# Tuning an antibody against a streptococcal acyl carrier protein

The target is acyl carrier protein from Streptococcus, a small protein that carries growing chains during fatty acid synthesis. The site covers its N-terminus, its first helix and the loop that follows, plus a glutamine near the C-terminus.

Target sequence: MTKDEIYARIQKILVEQKGEDFLISPDLSLNDQIAEDSVEVMEFVISLEDEFGMDISDHDIENLTTLSDIVSYIQNKNVR

Starting antibody Fv: VH: QITLKESGPTLVKPTQTLTLTCTVSGFSLTEYSVHWIRQPPGKALEWLGVIDDDGDEAYNAAFMSRLTITKDNSKNQVVLTMNNMDPVDTATYYCARYDVFVLGFDYWGQGTLVTVSS VL: DIQMTQSPSSLSASVGDRVTITCKASQDIGRLLAWYQQKPGKAPKLLIYDASSRDTGVPDRFSGSGYGTDFTFTISSLQPEDIATYFCQQTLSDPLTFGQGTKLEIK

The two are predicted to dock like this:
């Protein structure tokens, strides 16, 4: 799956969760801009797991800083 | 100035392989994906496939068995190869840049008409 | 695959008229829809992205709206230079798919 499709699917999730006015860029910070607290982080992570059919460990989440990092992680984990 | 330009043969016989080259300028193939899209005369646009900034590919399943997209980042070239051409493949072939902030094709080449006939 | 259905397939209108074209997606695509203008013998030109955002340099008379499956493209006051075929496109998932187009003519 290319980064273009992964980014598009994540953008749809973010607009659904954050509203149609939410600004999206590769530099969005997971812990500051995508989510405001740990509940929102987990809601977003669950949405990613459901969308892409994967499990994302707590250890891996700690290493994902920006939307760009998340896209690269999903692409590498979806390598088949 | 951002440009894309398609080049290659304009007449191909049935069963032959088509090779088209998209030469880009004004942006890096390491930062943007390039897609191939075709338009049969008087018909809708058909998406063929993509090569992304990291060199990963995706293809329309309808054409996947016949398509290969490759690139050379240092030459600013993206190459479409389509095997076993048929008269129904007669179309104008475009390469286009995809912008992640837009999620859309913000720059297109002028297109090249490829006719497949005996 | 996501199918994009445009209507009408063609229309004829007078200069100054309000023109409306609709596009329906076969499944929920959120706001991930683009509109293109294609003049005869030319490549498509991006007009609208994210359903409602105008690309740089696109005149204010062009607008888009919609979310989910039902989308509308509007030219508020038709100009002679707007003669073209207009296409919608979903940008959510591969294969990326286009509407069949709407051919716009001036009476």
């Amino acid at each position: 799956m290319t980064k273009d499709e992964i980014y598009a699917r994540i953008q749809k999730i973010l607009v659904e969760q954050k509203g149609e006015d939410f600004l999206i860029s590769p530099d969005l910070s997971l812990n500051d801009q995508i989510a405001e607290d740990s509940v929102e982080v987990m809601e977003f992570v669950i949405s990613l797991e459901d969308e892409f059919g994967m499990d994302i460990s707590d250890h891996d989440i700690e290493n994902l800083t920006t939307l760009s990092d998340i896209v690269s992680y999903i692409q590498n984990k979806n390598v088949r | 100035q951002i440009t894309l330009k398609e080049s290659g043969p304009t007449l191909v016989k049935p069963t032959q392989t088509l090779t088209l080259t998209c030469t880009v300028s004004g942006f890096s193939l390491t930062e943007y994906s390039v897609h191939w899209i075709r338009q049969p005369p008087g018909k809708a646009l058909e998406w063929l496939g993509v090569i992304d900034d990291d060199g990963d590919e995706a293809y329309n399943a309808a054409f996947m068995s016949r398509l290969t997209i490759t690139k050379d980042n240092s030459k600013n070239q993206v190459v479409l190869t389509m095997n076993n051409m048929d008269p129904v493949d007669t179309a104008t072939y475009y390469c286009a840049r995809y912008d992640v902030f837009v999620l859309g094709f913000d720059y297109w080449g002028q297109g090249t008409l490829v006719t497949v006939s005996s | 695959d996501i199918q994009m259905t445009q209507s009408p397939s063609s229309l004829s209108a007078s200069v100054g008229d309000r023109v409306t074209i609709t596009c329906k997606a076969s499944q929920d695509i959120g706001r991930l829809l683009a509109w293109y203008q294609q003049k005869p013998g030319k490549a498509p030109k991006l007009l609208i992205y994210d359903a409602s955002s105008r690309d740089t340099g696109v005149p204010d008379r062009f607008s888009g709206s919609g979310y989910g499956t039902d989308f509308t493209f509007t030219i508020s006051s038709l100009q002679p230079e707007d003669i073209a075929t207009y296409f919608c496109q979903q940008t959510l998932s591969d294969p990326l798919t286009f509407g069949q187009g709407t051919k716009l003519e001036i009476k």

All structures here are computed, and every change in binding reflects a model's assessment of the interface rather than a measurement. Numbering runs sequentially along each chain. Antibody residues carry a VH or VL label, and unlabelled residues belong to the target.

At the start, VH S33 and VH H35 hydrogen-bond to D4, while CDR-H2 meets T2, K3 and Q75. CDR-H3 lies against the helix and reaches S25 and P26, and VL follows the helix from E5 out to the loop at E20. Each trial makes one or more swaps in the incumbent, the best design so far.

## Trial 1: VH S33→G, VH V50→Y and VL R31→K

With VH S33→G, VH V50→Y and VL R31→K, predicted affinity decreases sharply, and the starting design remains the incumbent.

Glycine removes the hydroxyl that VH S33 offers D4, and tyrosine adds bulk where VH V50 only grazes T2 and D4. Lysine may not reproduce the hold of VL R31 on V15 and the E20 backbone. The variant cannot be placed reliably on the target, so any of these could be responsible.

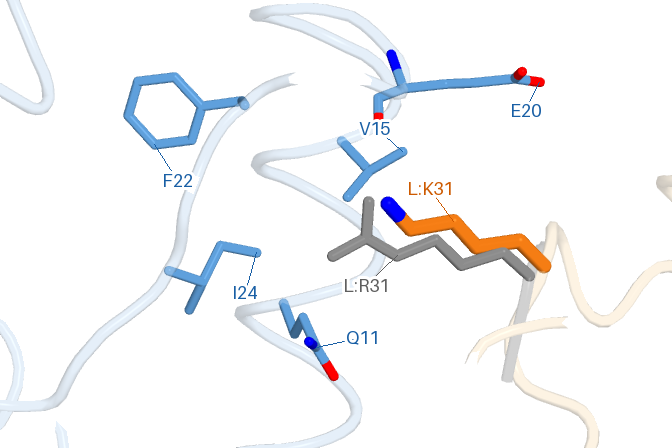
VL R31→K is laid onto the incumbent's pose near V15 and E20, with the old side chain gray, the new one orange and target residues blue. Here and below, any dashes link polar atoms that lie close in one sampled model; the text follows the consensus of the predictions, so the two can differ.

## Trial 2: VH V100→M, VH F101→D and VL L92→Q

The variant carrying VH V100→M, VH F101→D and VL L92→Q is expected to be a much weaker binder and is dropped.

In the incumbent, VH V100 rests against Y7, VH F101 against S25 and P26, and VL L92 against R9 and K12. Putting polar groups into the latter positions may spoil their packing, but there is no trustworthy new structure to confirm it.

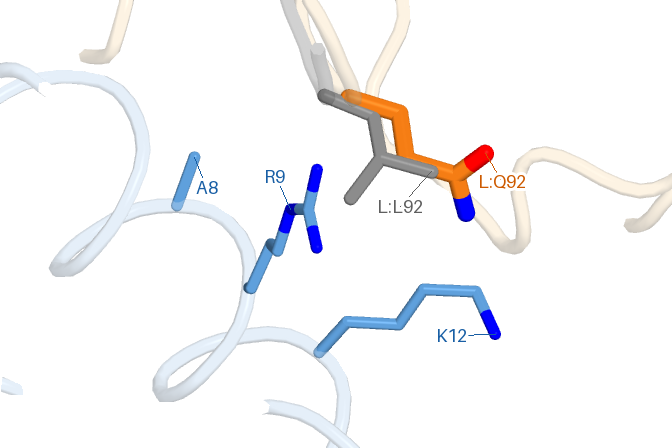
VL L92→Q is overlaid on the incumbent's pose beside A8, R9 and K12.

## Trial 3: VH V100→I and VL L32→A

Pairing VH V100→I with VL L32→A is predicted to be tolerated, without displacing the incumbent.

Isoleucine keeps the Y7 contact and extends to P26, whereas alanine loses the leucine's contact with A8. A backbone hydrogen bond also appears between VL D94 and E5. Gains and losses may cancel, or each may matter little.

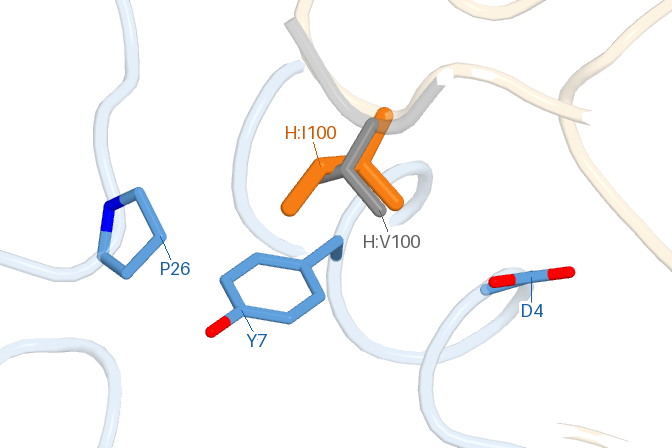
VH V100→I is shown with D4, Y7 and P26.

## Trial 4: VH D52→Y and VH A58→Y

With VH D52→Y and VH A58→Y, the antibody is predicted to bind far more weakly, so neither swap is kept.

VH D52 hydrogen-bonds to Q75 and the K3 backbone, while its replacement bonds to T2 and D4. VH Y58 reaches M1 and T2 and bonds to Q75, which loses its link to VH D56. The rings find plenty to touch, but perhaps at the cost of a better-fitting polar network.

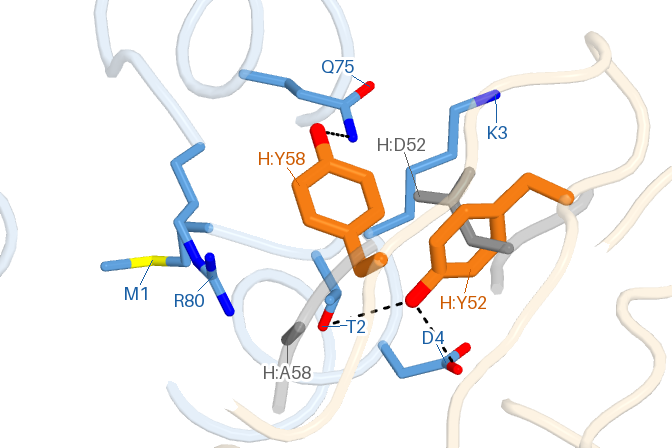
VH D52→Y and VH A58→Y appear among M1, T2, K3, D4 and Q75.

## Trial 5: VH E57→K and VL S93→E

VH E57→K and VL S93→E leave predicted affinity about the same, and the incumbent stays.

VH position 57 only brushes T2 with either charge. VL E93 keeps the serine's contact with E5 and adds a salt bridge to R9. It also puts a negative charge beside E5, which may offset that attraction.

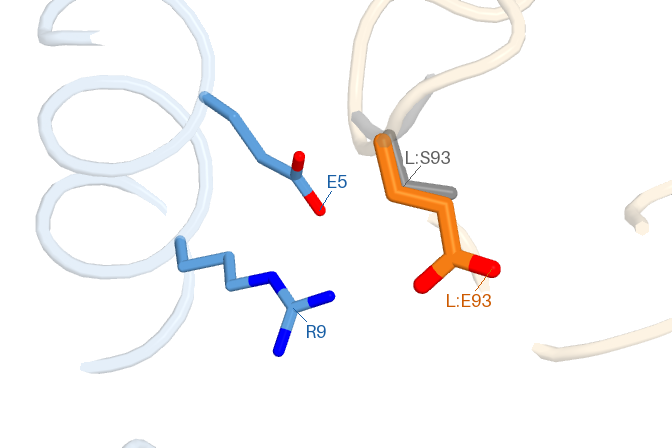
VL S93→E is drawn with E5 and R9.

## Trial 6: VH H35→N, VH E57→L and VL L92→T

The combination of VH H35→N, VH E57→L and VL L92→T is predicted to be severely damaging and is discarded.

No dependable pose emerges. Asparagine may miss the hydrogen bond that VH H35 makes to D4, and threonine offers less nonpolar surface than VL L92 to the long stems of R9 and K12. VH position 57 is peripheral and seems a less likely cause.

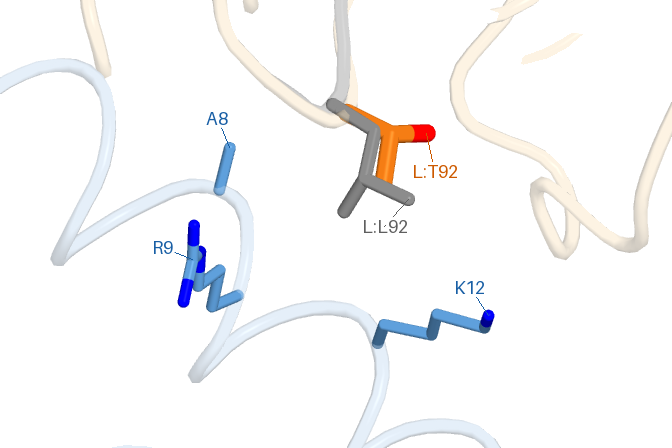
VL L92→T is shown beside A8, R9 and K12.

## Trial 7: VL D50→L

On its own, VL D50→L is predicted to be tolerated, with no clear gain, so the aspartate stays.

The aspartate skims Q11, and leucine skims both Q11 and L23. Elsewhere, VH V50 settles against T2 and VH L103 against Y7. VL position 50 appears too loosely engaged here for its chemistry to count for much.

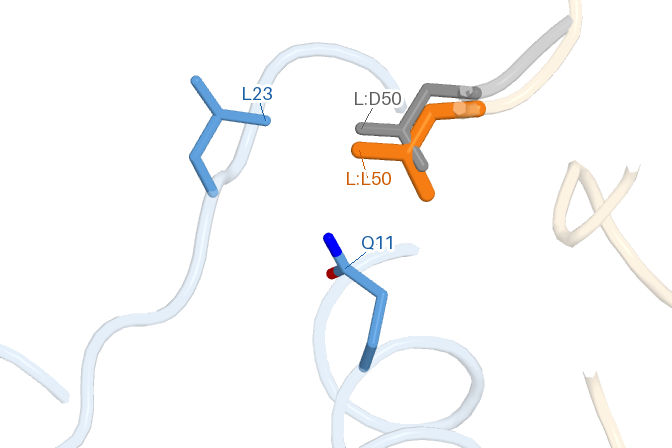
VL D50→L appears with Q11 and L23.

## Trial 8: VH S33→K

Predicted affinity decreases steeply with VH S33→K, and the serine is retained.

Lysine might seem a natural partner for the acidic D4, yet the model finds no convincing placement for this variant. Serine hydrogen-bonds to D4 at short range, and there is probably no room for a long side chain, whatever its charge.

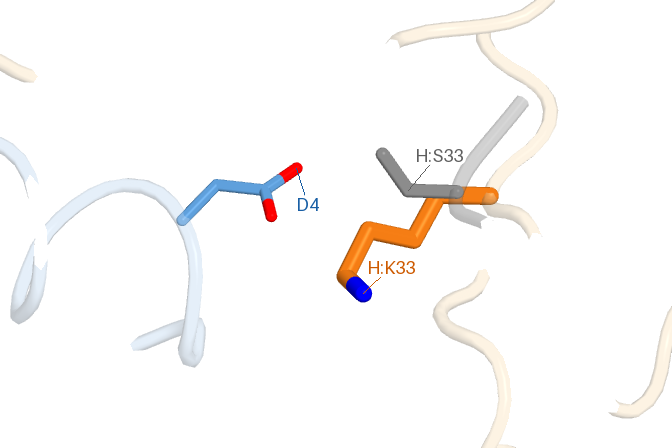
VH S33→K is drawn next to D4.

## Trial 9: VL L92→W and VL D94→H

Introducing VL L92→W and VL D94→H is expected to give a far weaker binder, leaving the incumbent in place.

Histidine removes a negative charge close to E5, which could help in principle. Tryptophan, however, may be too bulky for the leucine's place against R9 and K12. The complex is too uncertain to reveal new contacts, and the two effects cannot be separated.

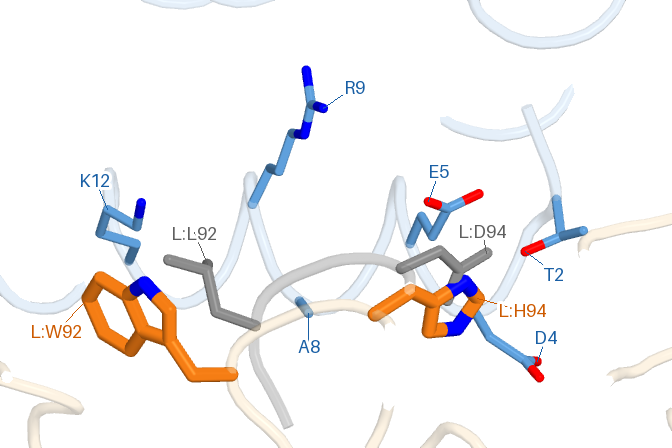
VL L92→W and VL D94→H are shown with nearby residues including E5, R9 and K12.

## Trial 10: VL G30→Q

The single swap VL G30→Q is predicted to be highly damaging and is not kept.

Glycine hardly meets K12. Glutamine lies against K12 and V15 and hydrogen-bonds to E16 and the K12 backbone. Meanwhile, VL D28 loses its salt bridge to K12, along with its unfavorable closeness to E16, and VL R31 loses V15. The new side chain seems to displace interactions worth more than its own.

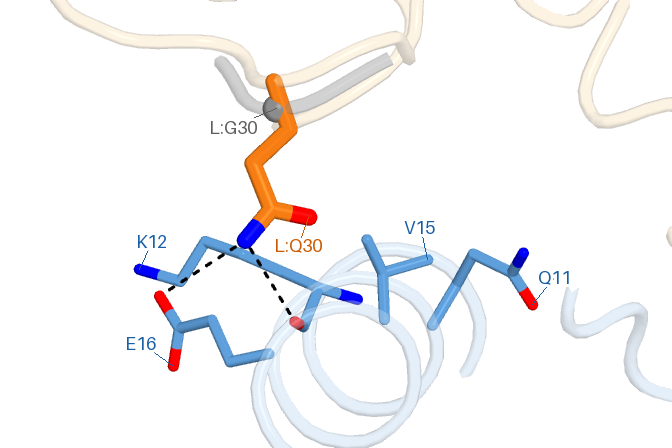
VL G30→Q appears alongside Q11, K12, V15 and E16.

## Trial 11: VL D28→E and VL I29→R

After VL D28→E and VL I29→R, the antibody is predicted to bind more weakly, and the incumbent holds.

Glutamate preserves both the K12 salt bridge and the proximity to E16, while VL position 29 stays marginal to K12. VL L32 and VL L92 even gain contacts, so the interface does not explain the decline. Possibly the isoleucine supports the shape of its own loop.

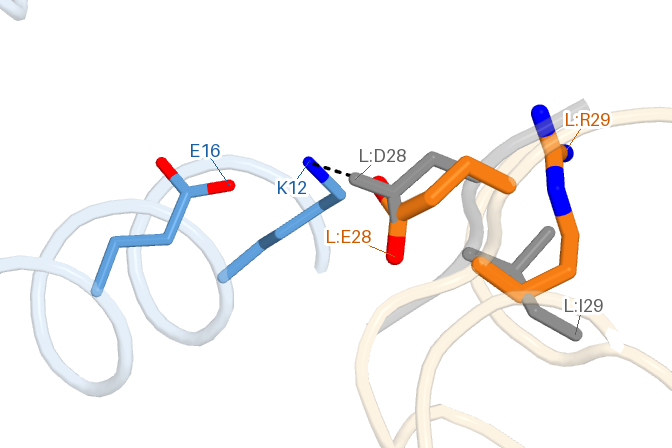
VL D28→E and VL I29→R are drawn with K12 and E16.

## Trial 12: VH F101→R

With VH F101→R, predicted affinity increases, and this variant becomes the incumbent.

Arginine lies against S25 and P26, as phenylalanine does, with no new salt bridge. The differences are nearby: VH V100 gains P26, VH L103 gains Y7, and VL L32 gains Q11. A flexible side chain may preserve the local packing while letting its neighbors sit closer.

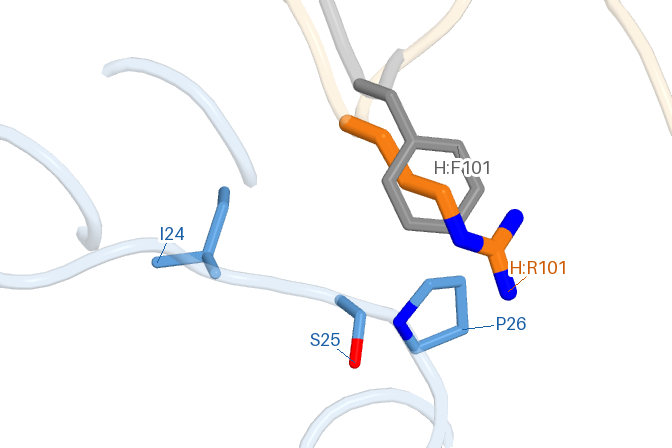
VH F101→R is shown beside I24, S25 and P26.

## Trial 13: VH D56→V, VH Y98→F and VL S93→E

Adding VH D56→V, VH Y98→F and VL S93→E is predicted to be advantageous, and all three are carried forward.

Valine trades a hydrogen bond to Q75 for packing against T2 and Q75. Phenylalanine keeps the ring's contact with D4, and VL E93 again bridges to R9 while sitting near E5. That glutamate is part of a neutral pair in trial 5, which hints that the VH swaps contribute, though none is tested alone.

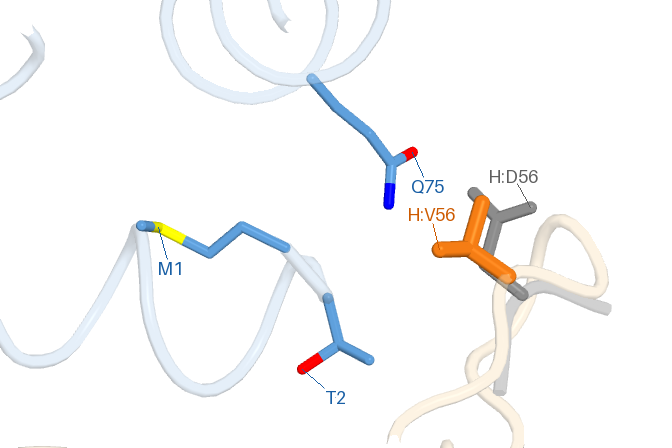
VH D56→V appears with M1, T2 and Q75.

## Trial 14: VH V100→I, VL L92→R and VL E93→Y

The design with VH V100→I, VL L92→R and VL E93→Y is predicted to bind much more weakly, so the trial 13 incumbent stands.

Isoleucine touches Y7 and P26 just as valine does. VL R92 loses the leucine's R9 contact and brings positive charge close to K12, while VL Y93 touches R9 without a salt bridge. A poorer electrostatic match to this basic patch is a plausible cause.

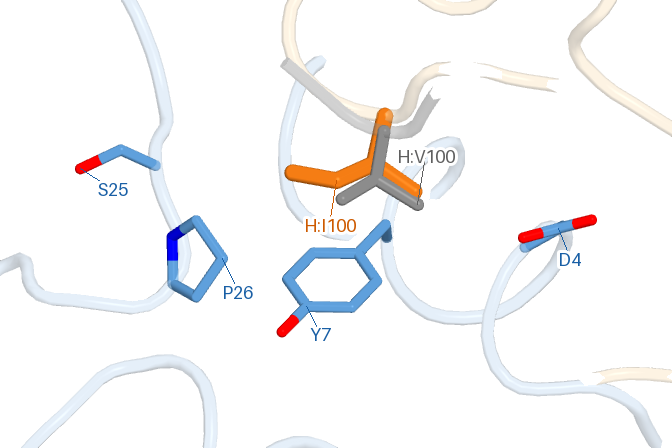
VH V100→I is drawn among D4, Y7, S25 and P26.

## Trial 15: VH E57→L and VL S53→R

VH E57→L and VL S53→R yield a design predicted to bind more tightly, which takes over as the incumbent.

VH position 57 still only grazes T2. VL S53 has no stable target contact, but arginine reaches L23 and hydrogen-bonds to the D21 backbone. That reach is the likelier source of the gain, although the swaps come together. It apparently outweighs the loss of a VL R31 hydrogen bond to the F22 backbone and of VL D94 packing against E5.

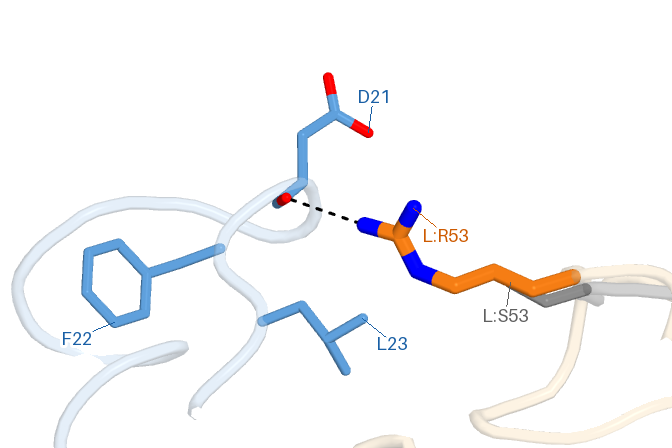
VL S53→R is shown with D21, F22 and L23.

## The final design

The best design overall comes from trial 15 and is expected to be a much stronger binder than the start. It carries D56→V, E57→L, Y98→F and F101→R in VH, with S53→R and S93→E in VL. Its interface is modelled with confidence, although the salt bridge from VL E93 to R9 does not appear in it.

Final sequence: VH: QITLKESGPTLVKPTQTLTLTCTVSGFSLTEYSVHWIRQPPGKALEWLGVIDDDGVLAYNAAFMSRLTITKDNSKNQVVLTMNNMDPVDTATYYCARFDVRVLGFDYWGQGTLVTVSS VL: DIQMTQSPSSLSASVGDRVTITCKASQDIGRLLAWYQQKPGKAPKLLIYDASRRDTGVPDRFSGSGYGTDFTFTISSLQPEDIATYFCQQTLEDPLTFGQGTKLEIK

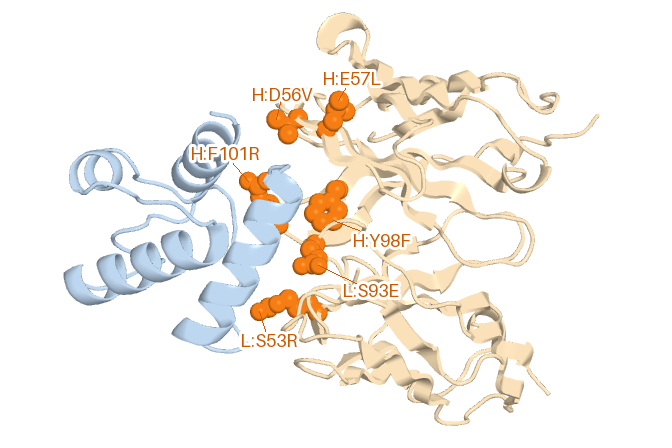
The whole final complex shows the target in pale blue and the antibody in pale orange, with side chains that differ from the start as orange spheres.

## What this target wants from a binder

Near the target's N-terminus, the predictions favor compact polar partners: VH S33 and VH H35 for D4, VH D52 for Q75 and the K3 backbone, and VH D53 and VH D54 for the charge of K3. Nonpolar VH V56 and VH F98 fit alongside them.

Along the helix, they favor medium-sized aliphatic side chains. VH V100, VH L103 and VL L32 cover Y7, A8 and Q11, while VL L92 lies against R9 and K12 and VL D28 pairs with K12. In the following loop, arginines suit VH position 101, by P26, and VL positions 31 and 53, which reach the backbone at E20 and D21.

The predictions argue against a long side chain at VH position 33 or VL position 30, and against paired tyrosines at VH positions 52 and 58. They also support keeping VL L92, since every variant replacing it fares much worse, though always with other swaps present. Added contacts alone are a poor guide, so check what a new side chain displaces as well as what it touches.